Mutating an antibody Fv against Hfq

Our starting design is an antibody Fv modelled against the RNA-binding protein Hfq from Bacillota, with its heavy chain (HC) and light chain (LC) resting on the target's strands and a neighbouring loop.

Target: MNKQQNNLQDIFLNSARKNKMPVTIYLSTGFQINGTVKGFDSFTVILDSEGKQMLIYKHAITTVTPEKPILFVDNES

Starting design: VH: QVQLQESGPGLVKPSETLSLTCTVSGSSLTTYAVHWVRQPPGKGLEGLGVIWPDGRTNYNSALMSRVTISKDNSKSQVSLKMSSLTAADTAVYYCARSGSHLALEVWGQGTTVTVSS VL: DIQMTQSPSSLSASLGDRVTISCSASQGISGFLNWYQQKPDGTVKLLIYYASNLGSGVPSRFSGSGSGTDYTLTISSLQPEDIATYYCQQVLYAPVTFGGGTKLEIK

Predicted starting complex, target first:
């Protein structure tokens, strides 16, 4: 049987992007960036912070904290 | 107007502990991070570490066994302690503030520390 | 740790010249690079943040550019007050690291 391909990271980031949810991104340096997710792929996140687009490598990110909890719908098996 | 001012002893002996204070005016330590940076004579800038608004710290990996940064939000003071001093720790020590631009936006004037017998 | 390599280590130029200073990171830092000016008296000022944005009160003759590993600071028309040492700094990967500096003198 095949494992379902739902990636919690993708669900989280896509929900934040679609809802234009304010997030705080924590870098490995400890710096914090506030903004909204504009896009992402396997390696990067694009954040709009104060009108400035930033491409952030996922491996430099330690934590993404949404302003409100992200809802994970029942389609998780 | 935001101002940062370093204070502490100018001369310390080897093997002792350096203790410096950064006094911050016009800015809240619960909103902005404070960094410590040093510069040995004739050399470049070296970051020592940072204390974030929530109290978390990050240290330069080469120095982390000897460096402690702490703060008192009510006094608007940030402390640097560095143990096991050697002559190589002779430098100008700066504190600097960072905010939303991920940069050291405001710097103190620096204080000279000499480590000598 | 990310090594930041600046070139040249020192530079002499004439008033009014266009001056460029290079900074290279040991791996990509995605524009998370700042530039600082240190005057001869030791005072330090933020010039450029996030590769290309001017700091507060910085004259428009200063500009920054670059991406990935390679970044430049440009002074379009050198002025007497630009005598200083210039440092780049990366802030993407812990620990934050500075370049070795570029000392700028006026001929």
């Amino acid at each position: 049987m095949n494992k379902q391909q739902n990636n919690l990271q993708d669900i989280f980031l896509n929900s934040a992007r679609k809802n234009k949810m304010p997030v705080t991104i924590y870098l490995s340096t400890g710096f914090q960036i506030n903004g909204t997710v504009k896009g992402f792929d396997s390696f990067t996140v694009i954040l709009d912070s104060e009108g400035k687009q930033m491409l952030i490598y996922k491996h430099a990110i330690t934590t993404v904290t949404p302003e409100k909890p992200i809802l994970f719908v029942d389609n998780e098996s | 107007q935001v101002q940062l001012q370093e204070s502490g002893p100018g001369l310390v002996k080897p093997s002792e502990t350096l203790s410096l204070t950064c006094t911050v005016s016009g800015s809240s330590l619960t909103t902005y991070a404070v960094h410590w940076v040093r510069q040995p004579p004739g050399k470049g800038l070296e970051g020592l570490g940072v204390i974030w608004p929530d109290g978390r710290t990050n240290y330069n990996s080469a120095l982390m066994s000897r460096v402690t940064i702490s703060k008192d939000n009510s006094k608007s003071q940030v402390s640097l302690k560095m143990s096991s001093l050697t002559a190589a720790d002779t430098a100008v020590y700066y504190c600097a503030r960072s905010g939303s631009h991920l940069a050291l936006e405001v710097w103190g004037q620096g204080t000279t520390v000499t480590v000598s017998s | 740790d990310i090594q930041m390599t600046q070139s040249p280590s020192s530079l002499s130029a004439s008033l009014g010249d266009r001056v460029t200073i290079s900074c290279s990171a040991s791996q990509g830092i995605s524009g998370f690079l700042n530039w600082y000016q240190q005057k001869p008296d030791g005072t330090v000022k933020l010039l450029i943040y996030y590769a290309s944005n001017l700091g507060s009160g910085v004259p428009s003759r200063f500009s920054g550019s670059g991406s990935g590993t390679d970044y430049t600071l440009t002074i379009s028309s050198l002025q007497p007050e630009d005598i200083a040492t210039y440092y780049c700094q990366q802030v993407l990967y812990a620990p934050v690291t500075f370049g070795g500096g570029t000392k700028l003198e006026i001929k």

Numbering runs sequentially along each chain. The HC gathers around target F31, while the LC covers target S28, T29 and the stretch from K52 to A60. Every structure and effect here is computed, and none has been confirmed by experiment. Each trial is compared with the baseline, the best design so far.

The sequence containing HC W52M and HC L102K is predicted to bind more loosely. In the baseline, W52 lies against target T29, G30 and F31, and L102 against target F31 and I33. The variant cannot be placed reliably. Losing a broad ring or putting charge on a greasy patch could each be responsible.

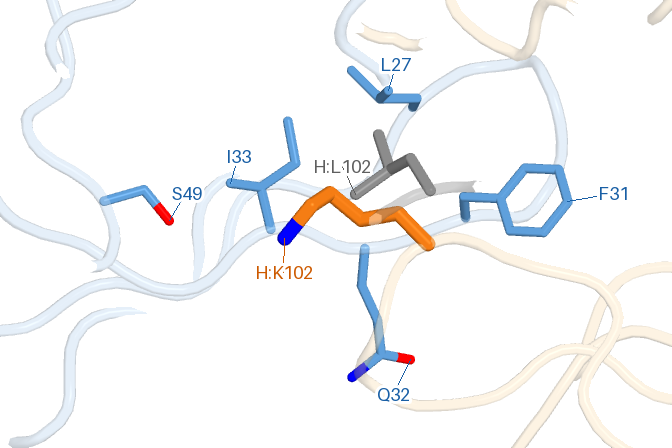
HC L102K near target F31 and I33, with the old side chain gray, the new one orange and target residues blue. Throughout, dashed lines are the polar contacts of just the one model drawn; the text follows the consensus of the predictions, so the two can differ.

LC Y93Q with LC A94L leaves the modelled hold looser. Y93 hydrogen-bonds to target H59 and touches A60, while A94 sits against target T29 and bonds through its backbone to S28. No dependable pose emerges. Glutamine lacks the ring and leucine may crowd the loop, but we cannot separate them.

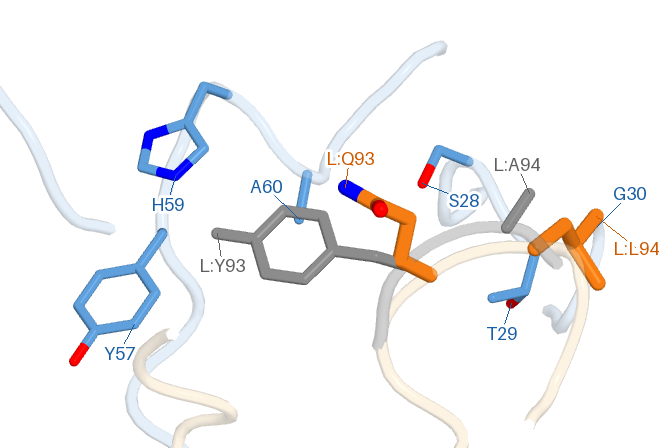
LC Y93Q and A94L laid onto the earlier pose, near target S28, T29 and H59.

If HC S98Q and HC S100Y go ahead, the baseline is expected to remain the better binder. S98 touches target F31, and S100 only grazes target E50. Both replacements are larger, so crowding is plausible, though the variant's placement is uncertain.

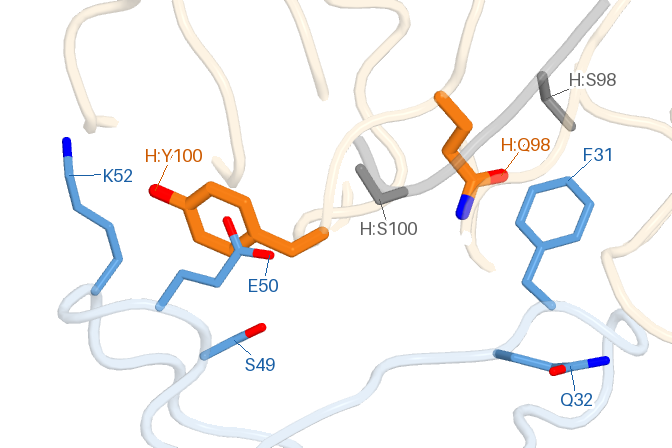
HC S98Q and S100Y near target F31 and E50.

In silico, affinity declines with HC R56Y and LC L92Y. R56 skims target Y26, G30 and Q32, while L92 nestles among target L27, Y57 and A60. Tyrosine may be too big for that niche, but without a trustworthy pose neither mutation can be singled out.

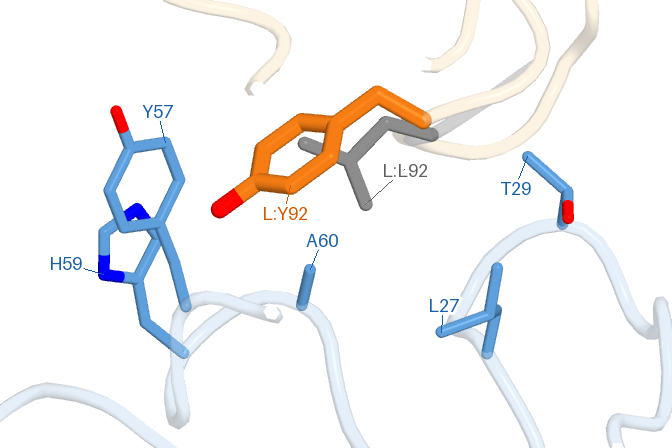
LC L92Y laid onto the earlier pose, near target L27, Y57 and A60.

Taken together, HC L102R and LC G28E appear to disfavor binding in the model. Arginine brings charge to target F31 and I33, and glutamate replaces a glycine that brushes target Y57. The pose is unresolved. Both trials with charge at HC 102 fare worse, although each carries a second mutation.

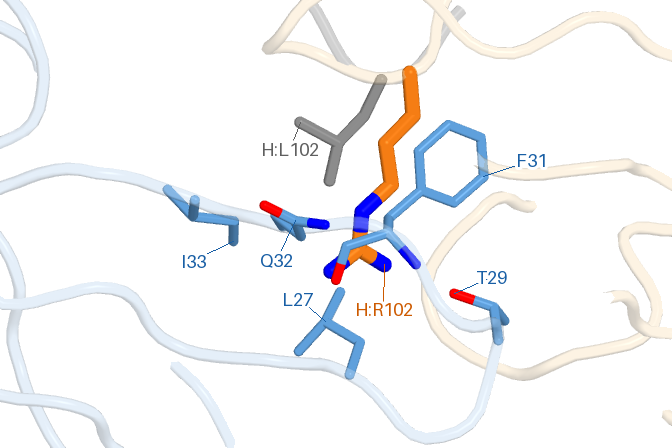
HC L102R laid onto the earlier pose, near target F31 and I33.

The HC R56H variant is predicted to bind worse, and its position on the target is unclear. Arginine's faint contacts with target Y26, G30 and Q32 don't explain this. Its reach or charge may matter, since tyrosine would also remove both.

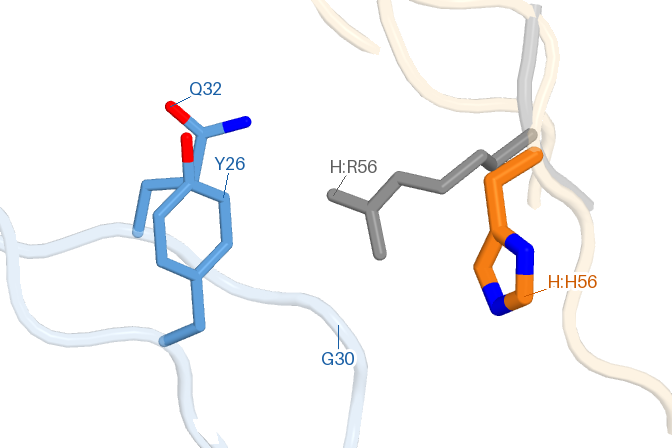
HC R56H laid onto the earlier pose, near target Y26, G30 and Q32.

The sequence containing LC S30V is predicted to bind more tightly. Valine gives up serine's hydrogen bond to the target L55 backbone but stays against Y57, whose ring probably suits a nonpolar neighbour. The pose also shifts: HC T31 and Y32 reach target Q32, while HC W52 and L102 leave target F31. The gain may therefore be spread across the interface. This becomes the baseline.

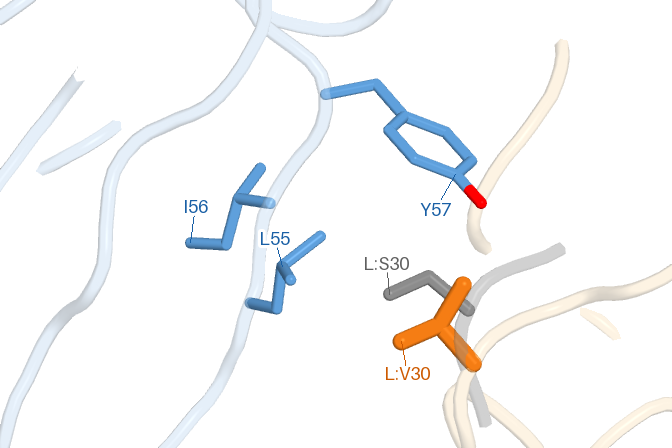
LC S30V beside target L55, I56 and Y57.

HC S100N with HC H101K tightens the modelled hold. In the shifted pose, S100 touches target N34; asparagine keeps that contact and adds a hydrogen bond to target Q32. Lysine loses histidine's bond to target E50 and only skims Q32 and I33. An amide suits these polar neighbours, but the credit belongs to the pair, and both carry forward.

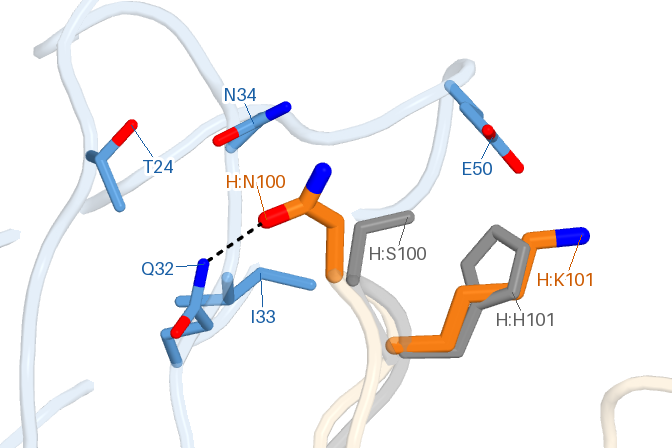
HC S100N and H101K near target Q32, N34 and E50.

If LC V30I goes ahead, the baseline is expected to be outperformed. Isoleucine keeps valine's contact with target Y57 and extends to L55, while LC L92 also settles against Y57. The extra carbon seems to fill the nonpolar site better, and we keep it.

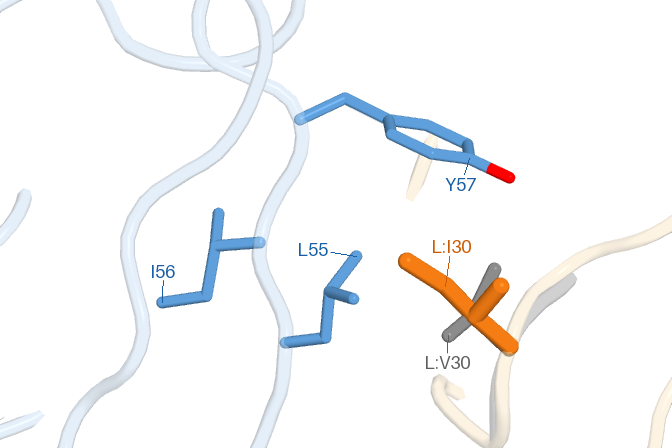
LC V30I beside target L55 and Y57.

In silico, the LC S52T variant's affinity is on par with the baseline. Neither side chain makes lasting contact with the target, so the added methyl probably has nothing to act on. Serine stays.

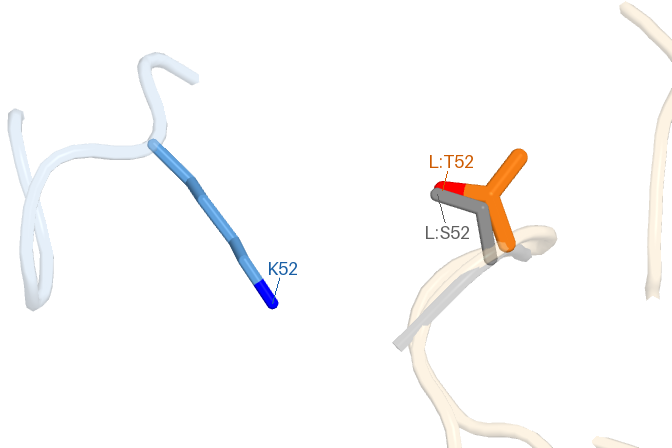
LC S52T with target K52.

Taken on its own, LC G31N appears binding-neutral in the model. Neither residue engages the target steadily, and a hydrogen bond from HC R56 to target T63 disappears without evident cost. The baseline is unchanged.

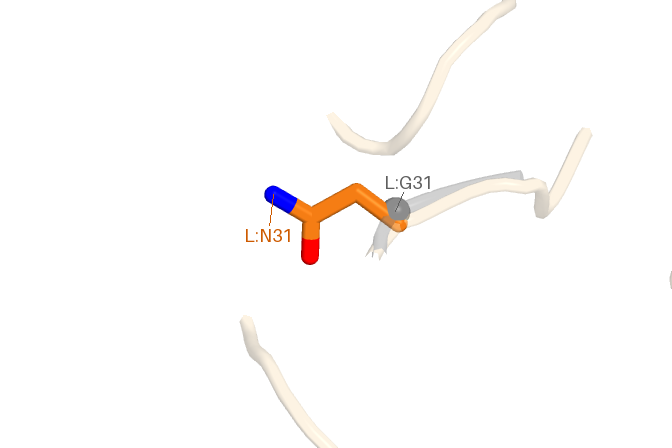
LC G31N, with no target residue close enough to draw.

The HC L102V variant is predicted to bind about as well. Leucine now touches target L27, Q32, I33 and M54; valine touches F31 and I33 and preserves the backbone bond to Q32. Meanwhile HC N100 bonds to target N34 and LC F32 regains target I33, perhaps offsetting the smaller side chain. Leucine stays.

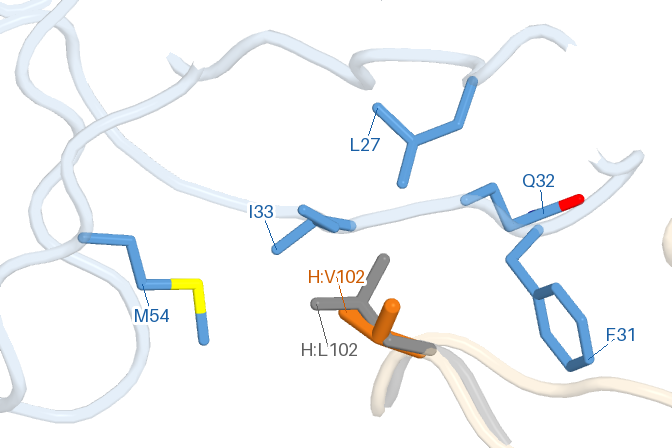
HC L102V among target L27, F31, I33 and M54.

The sequence containing HC L102P and LC G31N is predicted to bind more tightly. Proline keeps target I33 and M54 but loses L27 and Q32, including the backbone bond. HC N100 bonds to target N34, and LC I30 trades target L55 for I56. LC N31 remains out of steady contact and was neutral alone, so proline is the likelier cause. Valine brought some of the same contacts without a gain, so perhaps proline helps by stiffening the loop. Both mutations carry forward.

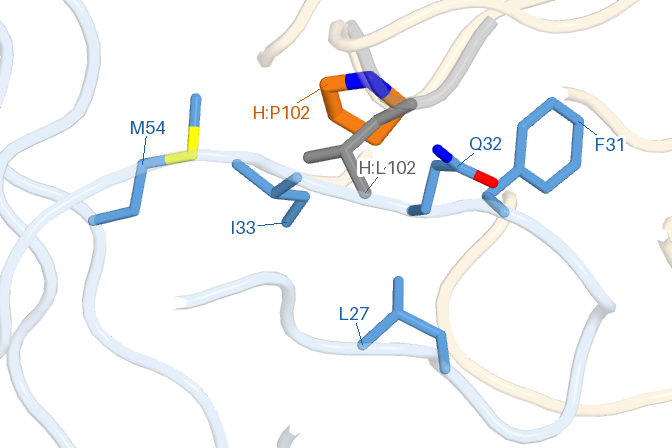
HC L102P near target Q32, I33 and M54.

HC S98P with LC N53S leaves the computed hold tighter. Proline touches target F31 as serine did, and LC S53 hydrogen-bonds to target K52, which asparagine merely leaned on. HC H35 and V50 close in on target G30, although LC Y50 loses a bond to the target L55 backbone. A compact ring against F31 or the new polar contacts could be responsible. The pair joins the baseline.

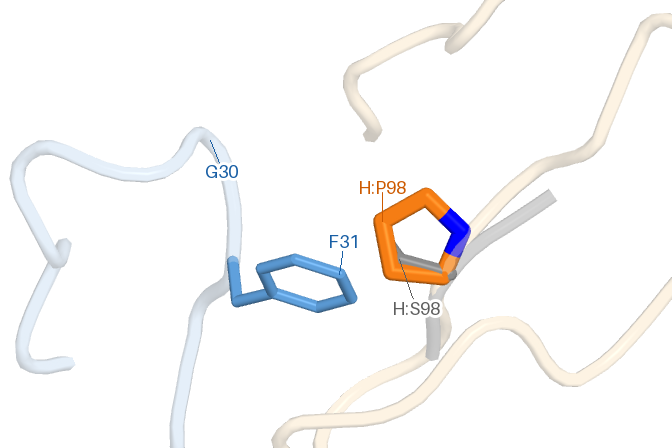
HC S98P near target G30 and F31.

If HC A33T goes ahead, the baseline is expected to be matched. Alanine only brushes target G30 and Q32, whereas threonine presses on G30 and bonds to its backbone. But HC H35 loses its own bond there, and HC T31 loses its bond to target Q32. It looks like an even exchange, and alanine stays.

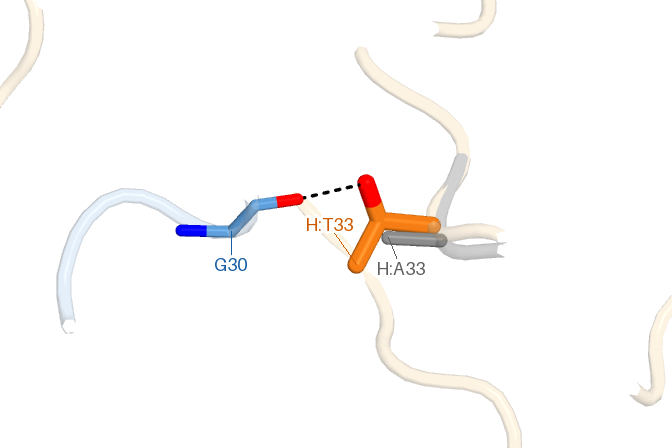
HC A33T beside target G30.

The best design overall carries HC S98P, S100N, H101K and L102P, with LC S30I, G31N and N53S. It is predicted to bind far better than the start, with a confidently modelled interface in which HC K101 now forms a salt bridge with target E50.

Final design: VH: QVQLQESGPGLVKPSETLSLTCTVSGSSLTTYAVHWVRQPPGKGLEGLGVIWPDGRTNYNSALMSRVTISKDNSKSQVSLKMSSLTAADTAVYYCARPGNKPALEVWGQGTTVTVSS VL: DIQMTQSPSSLSASLGDRVTISCSASQGIINFLNWYQQKPDGTVKLLIYYASSLGSGVPSRFSGSGSGTDYTLTISSLQPEDIATYYCQQVLYAPVTFGGGTKLEIK

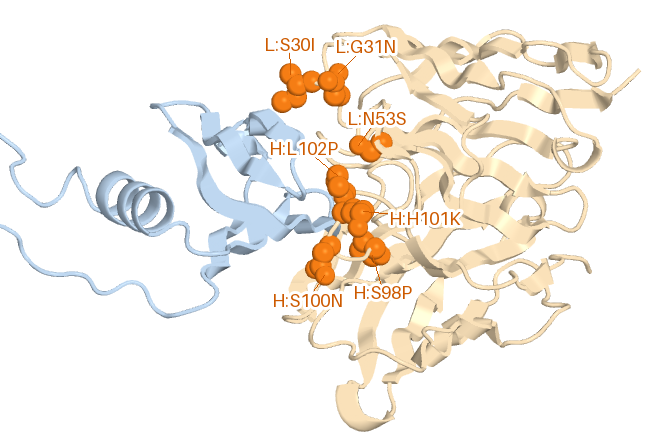
The final complex, target pale blue and binder pale orange, with side chains that differ from the start as orange spheres.

So what does this target want? The predictions favor nonpolar cover for its hydrophobic strand residues: isoleucine at LC 30 against target Y57, phenylalanine at LC 32 against target L27, I33 and I56, and compact prolines at HC 98 and 102 against target F31 and I33. Around these they favor polar partners: HC N100 for target Q32 and N34, HC K101 for target E50, and LC S53 for target K52. Of these mutations, only those at LC 30 were tested alone.

The predictions also favor keeping HC R56 and, on paired evidence, HC W52 and LC L92, Y93 and A94. They argue tentatively against charge at HC 102 and long or bulky side chains at HC 98 and 100. Little is expected from changing residues that miss the target, or from adding a hydrogen bond that displaces a neighbour's.